The starting design was a nanobody, a single antibody domain of 119 residues. It was posed against a methylated-DNA–[protein]-cysteine S-methyltransferase from unclassified Caldilineaceae, one of a family of enzymes that repair alkylated DNA. Every structure here, and every effect on binding, was computed rather than measured. Residue numbers run sequentially along each chain as shown.

Target sequence: MSAALTSESSLPTGVVNFTTAPCRYGAVLVAATGKGICDVHLDTNRDELTESYRRSAKSAVIWVDGDEQPPWLTAVLNLAEDPTYAFDYPLDIQGTPFQTAVWKALRKIPAGQTTTYGALANSIGKPAAIRAVGAACGANRLALVIPCHRALRKGSGPLDYRWGKAIKQKILAAEAAWVFDSIKTMPQ

Starting design: QVKLEESGGGLVQAGRSLRLSCAASEHTSIINSMGWFRQAPGKERESVAVIIVAVGVTSYADSVKGRFTISRDNAKKTLYLQMNSLKPEDTAVYYCAAQFKGERNFVSWGQGTQVTVSS

In silico complex, binder last:
């Protein structure tokens, strides 16, 4: 571990507002600063989301009553319910130029579609960087909003997902169901 | 182009089982998802089950959950629908369909196979 890489404690400290809510995948935690949403995490255990976030926070965090319906929570809940929701709430994320390129490419993948790490690497002009693309997916802090659940390892290997294999499966199943609902309402 | 051919339909008594098969004529590396759809006379086509090929994740219509199972044999390039505890309401033409990587819609469809469930 490099002391320079742990220097997130040296970043200007901003107030982070956060809350949790139930969602179709279990529970979701959403955090935002004045600049936008900075964290979206998923778990089946809502209390663990809250406690884990307080333990890991490197800046002041303030719990907000979700019943007040902050717009950053509402935006994420709409996306959790409808994977095609036109999400346009501002984001407050930081990453290397490479991570940012990967995350931008991920956001172009429609619901109901999947890709491979290799295809993502090709799409950003770095075809040899397959492992680094996988690492960038794992570094994603914004579940759903940056849809890294749509990126897969090539072949029949196990599912990788920062918030757990079971949740990734649930999200992919919900997106498949959405595609089905869209088709059955169209004229043949 | 991936060409799909269904088989396994027929007449069956309520409570019995059928297994539908769907053979792909070409390699399926460009396929993102496959699914089964059905259409009863005078009704709109409805989804039955889907599988995301690369990960084996499935989704089912509520009306068939617990009774139907979608599966795929990658070596044989064959999609299956195991239909247990059949009801007269399951009577329909069943279609196999494929969604390609990069496509929003299911664009490759079989000709359909009739399933008739008698009471």

In the modelled pose, the nanobody sat on two neighbouring features of the target. One was a largely greasy helical surface that included Leu172, Ala176, Val179, Phe180 and Ile183. The other was a loop running from Pro110 to Thr114. The binder's Val50, Ile52, Val57 and Ser59, all in CDR2, lay along the helices with framework residues Phe37, Ser47 and Trp109, while Val55 rested on Leu152. Asn32 in CDR1 used its side chain to hydrogen-bond the backbones of Gly112 and Thr114 and the side chain of Thr114. In CDR3, Phe100, Gly102 and Glu103 hydrogen-bonded Gln113 through their own backbones, and Phe106 packed against Val179, Phe180 and Ile183. This design was the first baseline.

## Mutant 1: leucine in place of Phe106

In terms of binding the target, this CDR3 swap presumably made the binder superior to the baseline, and it was carried forward. Phe106 had packed on the target's Val179, Phe180 and Ile183; Leu106 kept no steady contact. The pose shifted: the binder's Gln99 moved onto Val179 and Val107 onto Ile183, while Phe37 left Ile183 and Ser47 left Phe180. The smaller leucine may have made room for its neighbours, though the contacts alone do not account for the gain.

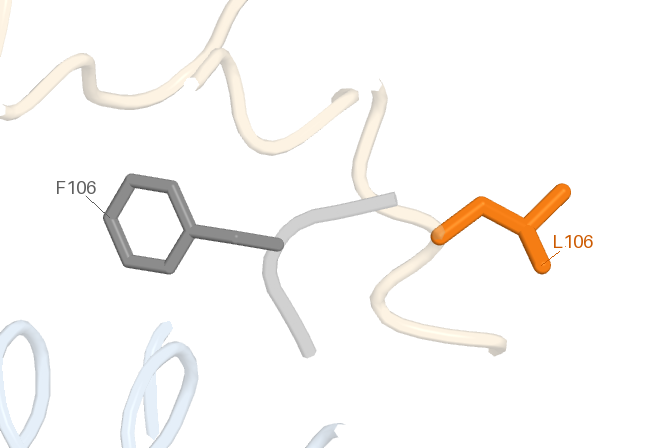
Close-up of leucine (orange) in place of Phe106 (gray), the old binder laid onto the new pose, with no residue of the target (blue where drawn) close enough to appear. In every panel, a dashed line is a polar contact in that particular model; the text follows the consensus of the predictions, so the two can differ.

## Mutant 2: phenylalanine in place of Val57, lysine in place of Asn105

Predicted binding outlook for the pair: negative, so the baseline stayed. In CDR2, Val57 had touched the target's Gln169, and Phe57 reached Leu159 and Leu172 as well. In CDR3, Asn105 had hydrogen-bonded Gln113 and packed on Val179; Lys105 gave up both and lay against Trp178. Asn32 also lost its bond to the Thr114 backbone. A charged lysine probably suited this greasy patch poorly, but the two swaps were not separated.

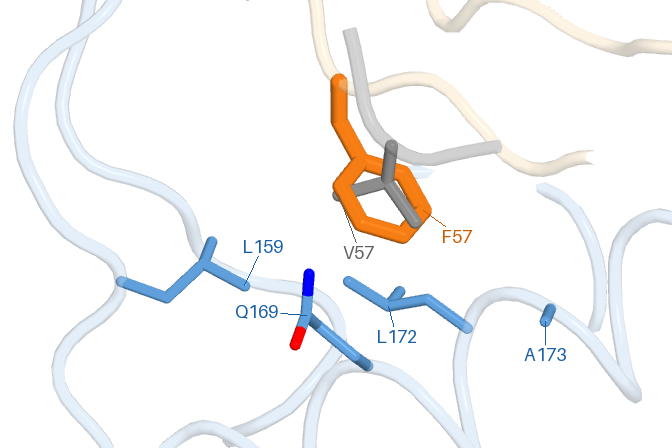
Close-up of phenylalanine in place of Val57, near Leu159, Gln169, Leu172 and Ala173 of the target.

## Mutant 3: isoleucine in place of Val57

Under this CDR2 swap, interaction with the target was predicted to be essentially unaffected, and the baseline was kept. Val57 had packed on the target's Gln169; Ile57 added Leu172 and Ala173, while the binder's Trp109 lost a contact with Pro187. One extra carbon gave a little more greasy surface, perhaps too little to matter by itself.

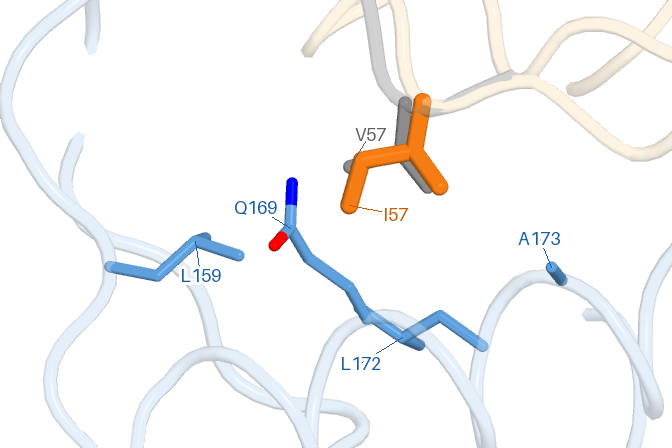
Close-up of isoleucine in place of Val57, near Leu159, Gln169, Leu172 and Ala173 of the target.

## Mutant 4: histidine in place of Gln99

Predicted scoring placed this CDR3 swap about level with the baseline, which did not change. The side chain of Gln99 had hydrogen-bonded the backbone of the target's Gly112 while packing on Val179 and Phe180. His99 kept both packing contacts, added Gly112, and hydrogen-bonded Gln113 instead. Histidine is also polar and fairly large, which probably let it stand in for glutamine.

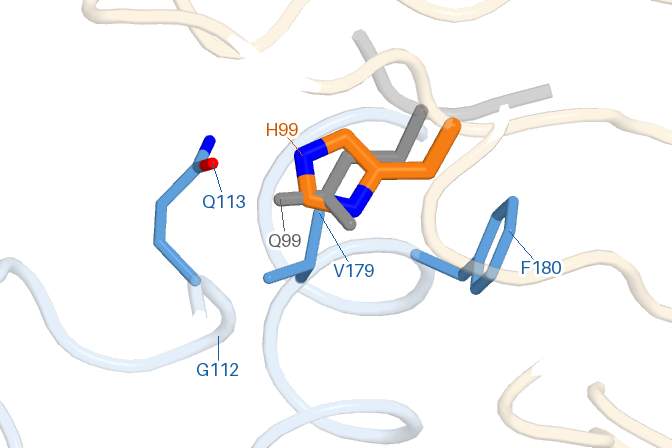
Close-up of histidine in place of Gln99, near Gly112, Gln113, Val179 and Phe180 of the target.

## Mutant 5: serine in place of Asn32, histidine in place of Phe100

The predicted change in binding for this pair was a decrease, and the baseline stood. In CDR1, Asn32 had held the target's Gly112 and Thr114 through side-chain hydrogen bonds; the shorter Ser32 made only faint contact with Gly112 and Gln113. In CDR3, the backbone hydrogen bond from residue 100 to Gln113 disappeared. Losing polar anchors on the loop plausibly hurt, though the share owed to each swap is unknown.

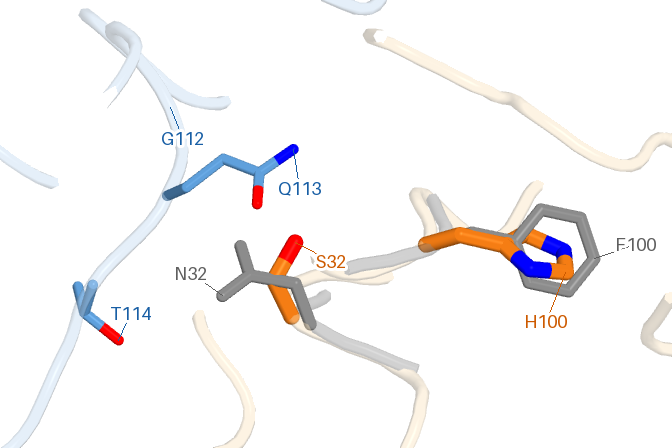
Close-up of serine in place of Asn32 and histidine in place of Phe100, near Gly112, Gln113 and Thr114 of the target.

## Mutant 6: phenylalanine in place of Asn105

Adding this CDR3 swap to the binder was predicted to make binding much tighter, and it joined Leu106 in the baseline. Asn105 had hydrogen-bonded the target's Gln113 and packed on Val179. Phe105 gave up that bond but spread over Trp178, Val179, Ser182 and Met186. The binder's Phe37 also packed on Ile183 and Lys184, and Ser33 on Phe180. A large aromatic ring probably suited this mostly greasy patch better than a small polar side chain.

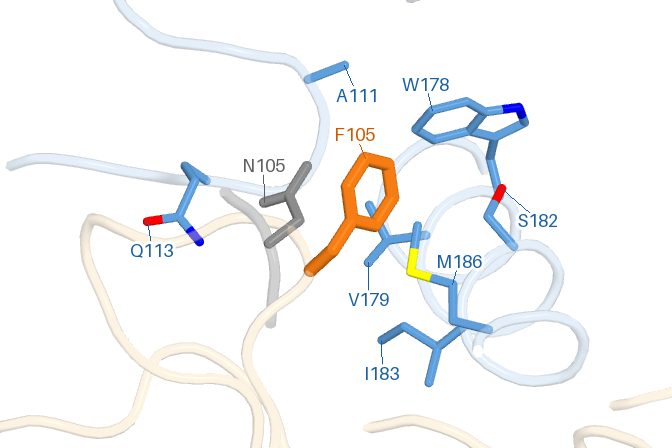
Close-up of phenylalanine in place of Asn105, near Ala111, Gln113, Trp178, Val179, Ser182, Ile183 and Met186 of the target.

## Mutant 7: aspartate in place of Glu103

In terms of binding the target, this CDR3 swap presumably left the binder on par with the baseline, which was retained. Glu103 had made only slight contact with the target's Gln113, and so did Asp103, while the neighbouring Arg104 came to pack on Gln113. The negative charge was preserved, which fits the small effect.

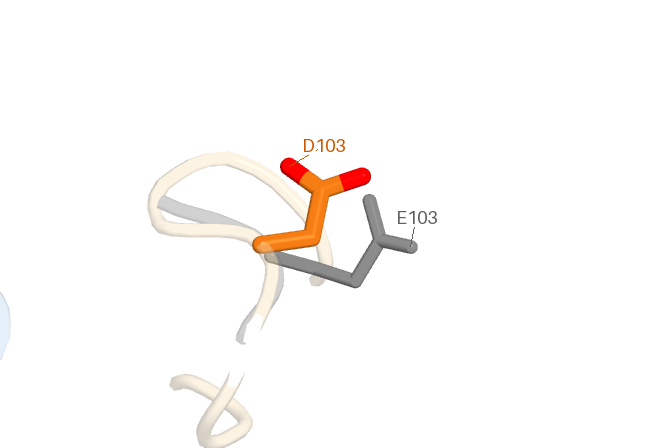
Close-up of aspartate in place of Glu103, with no target residue close enough to be drawn.

## Mutant 8: isoleucine in place of Val57, proline in place of Arg104

Predicted binding outlook: positive, and both swaps entered the baseline. In CDR2, Ile57 packed on the target's Gln169, Leu172 and Ala173, just as Val57 now did. In CDR3, Arg104 had packed on Pro110, Trp178 and Val179 and hydrogen-bonded the backbone of Ala111; Pro104 rested on Pro110 and Gln113. Gln99 gained a hydrogen bond to Gln113. Isoleucine alone had made little difference in an earlier baseline, so proline, which stiffens a loop, may have contributed most, but this was not isolated.

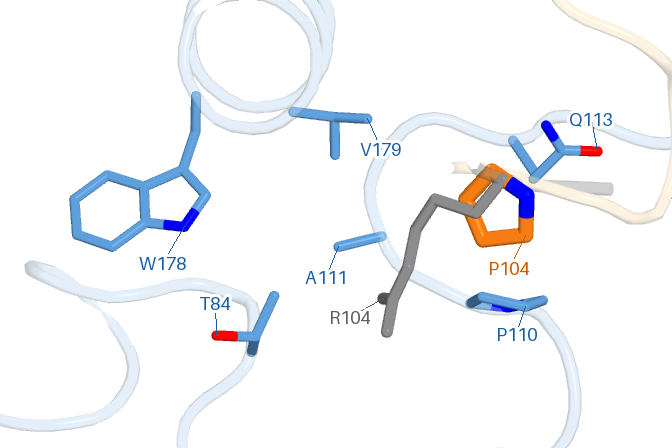
Close-up of proline in place of Arg104, near Thr84, Pro110, Ala111, Gln113, Trp178 and Val179 of the target.

## Mutant 9: tyrosine in place of Met34, serine in place of Phe100

Under this pair, interaction with the target was predicted to be strongly disfavoured, and the baseline held. In CDR1, residue 34 only grazed the target's Phe180 before and after. In CDR3, residue 100 kept its backbone hydrogen bond to Gln113. The losses lay in the framework: Phe37 left Ile183, Arg45 left Gln188 and Ser47 left Phe180. The pair may have disturbed the binder's own packing, with neither swap singled out.

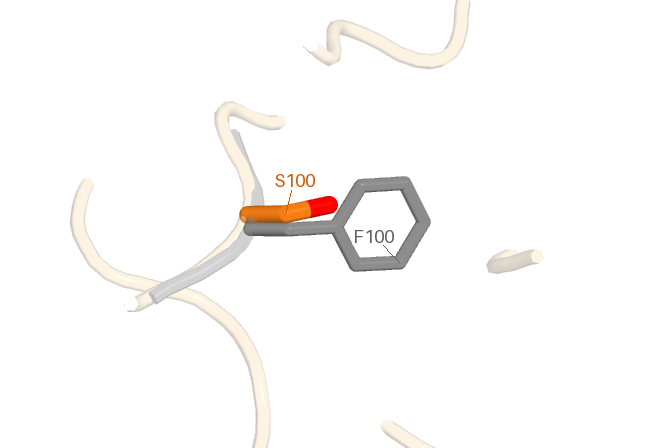
Close-up of serine in place of Phe100, with no target residue close enough to be drawn.

## Mutant 10: valine in place of Ile57, glycine in place of Lys101

Predicted scoring placed this pair far below the baseline, which was kept. Val57 in CDR2 held the same three target residues as Ile57, and residue 101 in CDR3 hardly met Gln113 in either form. Elsewhere, Asn32 stopped packing on Gln113 and Gln99 lost its hydrogen bond there. Glycine makes a loop more flexible, which may have loosened these contacts, but the swaps came together.

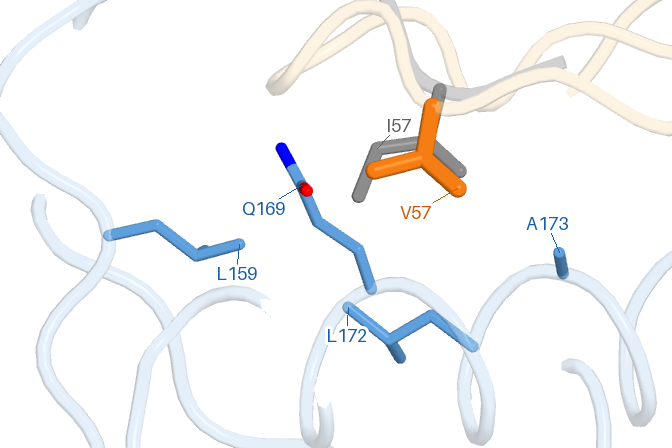
Close-up of valine in place of Ile57, near Leu159, Gln169, Leu172 and Ala173 of the target.

## Mutant 11: serine in place of Gln99

The predicted change in binding was a large decrease, and the baseline stayed. The CDR3 residue Gln99 had hydrogen-bonded the Gly112 backbone and Gln113 of the target while packing on Phe180. Ser99 kept only Phe180, and Asn32 lost its bonds to Thr114. Serine is polar but probably too short to span the same distance.

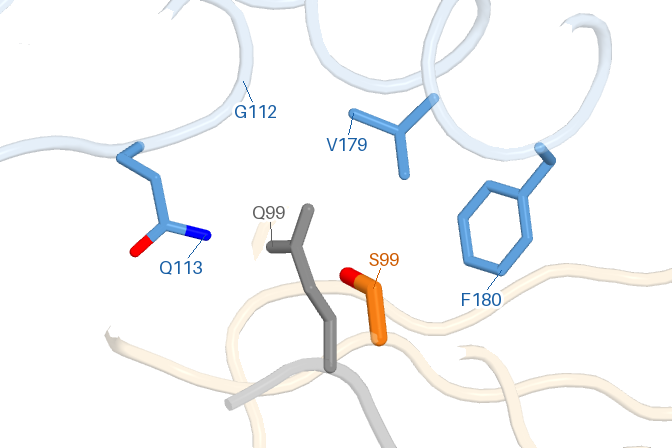
Close-up of serine in place of Gln99, near Gly112, Gln113, Val179 and Phe180 of the target.

## Mutant 12: tyrosine in place of Lys101

Adding this CDR3 swap was predicted to make binding weaker, so the baseline did not move. Lys101 had scarcely met the target, whereas Tyr101 packed on Gln113 and hydrogen-bonded Thr114. Yet Asn32 lost both its bonds to Thr114, and Ser33 left Phe180. The bulky newcomer may have displaced a better-placed anchor.

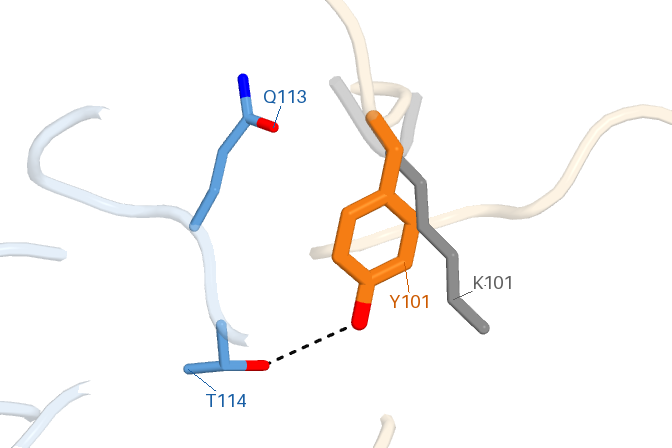
Close-up of tyrosine in place of Lys101, near Gln113 and Thr114 of the target.

## Mutant 13: serine in place of Lys101

In terms of binding the target, this swap presumably made the binder far inferior to the baseline, which remained. Residue 101 made only marginal contact with Gln113 either way. Gln99 lost its hydrogen bond to Gln113, Phe37 left Ile183 and Ser47 left Phe180. The direct contacts do not explain so large a drop; the lost positive charge is one possibility.

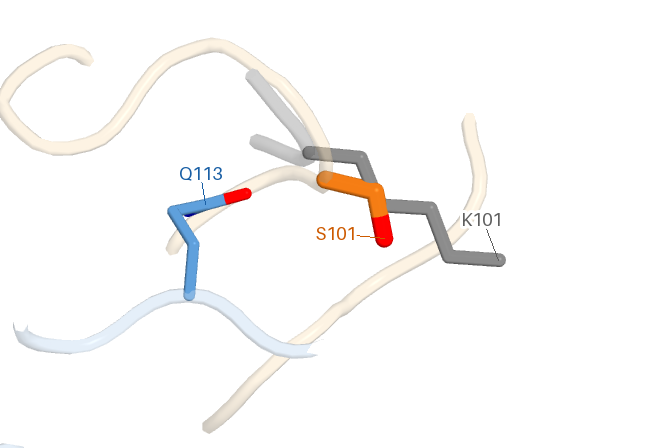
Close-up of serine in place of Lys101, near Gln113 of the target.

## Mutant 14: glutamine in place of Gly35

Predicted binding outlook: strongly negative, leaving the baseline as it was. Gly35, in CDR1, had just brushed the target's Phe180; Gln35 packed on it. In exchange, Ser33 left Phe180, and Phe37 left Ile183 and Lys184. The added bulk probably pushed neighbouring side chains out of place.

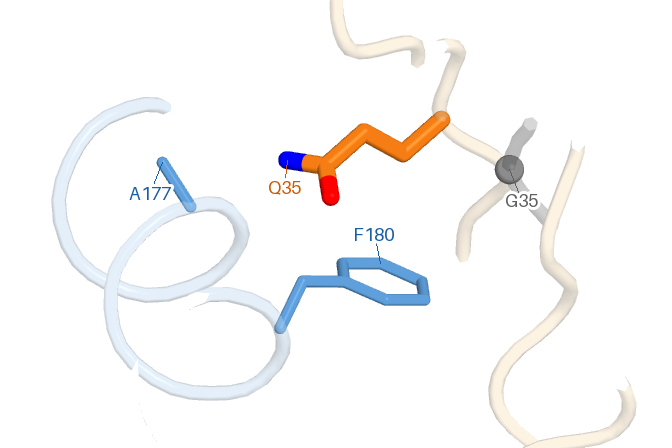
Close-up of glutamine in place of Gly35, near Ala177 and Phe180 of the target.

## Mutant 15: tyrosine in place of Asn32, threonine in place of Ser59

Under this pair, interaction with the target was predicted to be strongly disfavoured, and the baseline persisted. In CDR1, Tyr32 packed on Gly112, Gln113 and Thr114 but made none of Asn32's hydrogen bonds. In CDR2, Ser59 had packed on Ala173, which Thr59 met only weakly. Phe37 also left Ile183 and Lys184. Swapping hydrogen bonds for aromatic packing was probably a poor trade, though Thr59 may share the blame.

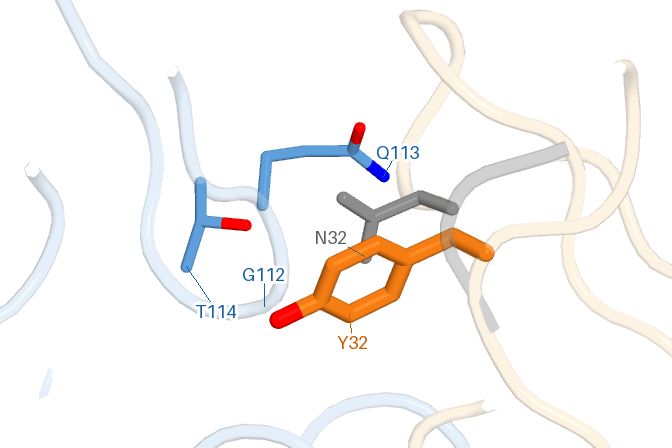
Close-up of tyrosine in place of Asn32, near Gly112, Gln113 and Thr114 of the target.

## Mutant 16: glycine in place of Glu103

Predicted scoring placed this CDR3 swap below the baseline, which was unchanged. Gly103 gained a backbone hydrogen bond to the target's Gln113, but Asn32 and the Gln99 side chain both lost contacts with that residue. Phe105 also traded Val179 for Trp178 and Ile183. Glycine removed the negative charge and added flexibility, and either might have mattered.

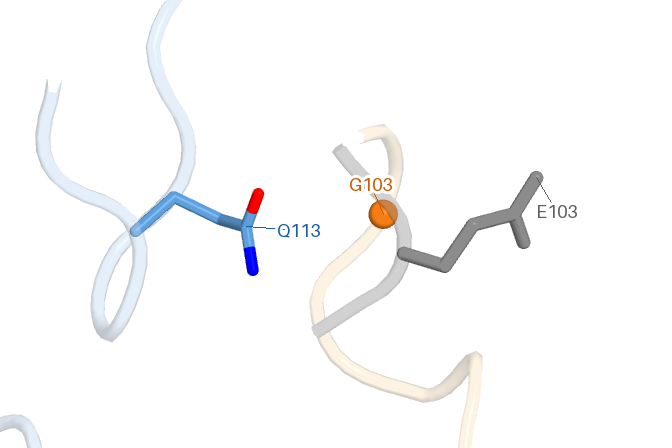
Close-up of glycine in place of Glu103, near Gln113 of the target.

## Mutant 17: proline in place of Gly35

The predicted change in binding was a large decrease, so the baseline was retained. Pro35, in CDR1, packed on the target's Phe180, which Gly35 had only skimmed. Meanwhile Phe37 left Ile183, Ser47 left Phe180 and Phe105 left Ser182. Proline's bulk and rigidity probably fitted badly here.

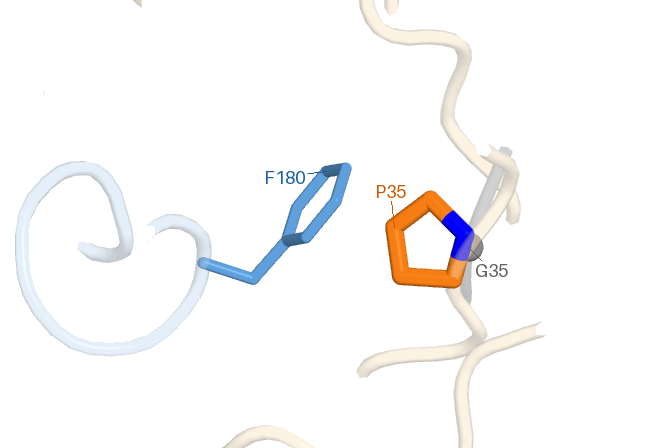
Close-up of proline in place of Gly35, near Phe180 of the target.

## The final design

The best design overall was the baseline set by mutant 8, predicted to bind far better than the start. It carried Ile57, Pro104, Phe105 and Leu106.

Final design: QVKLEESGGGLVQAGRSLRLSCAASEHTSIINSMGWFRQAPGKERESVAVIIVAVGITSYADSVKGRFTISRDNAKKTLYLQMNSLKPEDTAVYYCAAQFKGEPFLVSWGQGTQVTVSS

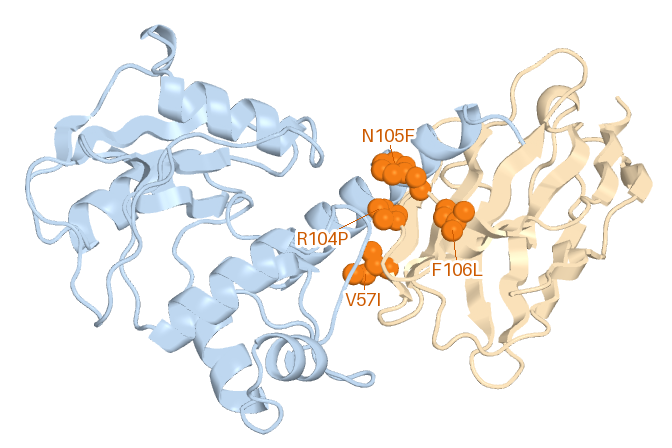
The whole final complex, target pale blue and binder pale orange, with the side chains that differ from the start as orange spheres.

## What this target wants from a binder

The predictions favoured a binder that covered the greasy helical surface while holding the Gly112 to Thr114 loop with polar groups. On the helices, position 105 wanted a large aromatic side chain: phenylalanine gave the clearest single gain, while lysine there appeared only in a losing pair. Leucine was preferred to phenylalanine at 106. Position 57 accepted valine or isoleucine at little apparent cost, and phenylalanine there was tried only alongside Lys105.

On the loop, position 99 wanted a polar side chain long enough to reach it: glutamine and histidine served about equally in an earlier baseline, and serine fell far short. Asparagine at 32 was the best seen, since both replacements lost its hydrogen bonds and scored worse, each with a second swap. Proline at 104 came in with a winning pair, so its own worth is only probable.

Some positions mattered without touching the target much. Gly35 was best left alone, because both larger residues were strongly disfavoured despite gaining contact with Phe180. Lys101 was also best kept: tyrosine and serine each hurt, as did a pair containing glycine. An acidic residue suited 103, where aspartate matched glutamate and glycine did worse. Phe100 was replaced only within losing pairs, so keeping it is the cautious choice. More broadly, a new contact was no guarantee of a better prediction when it cost the binder its existing anchors.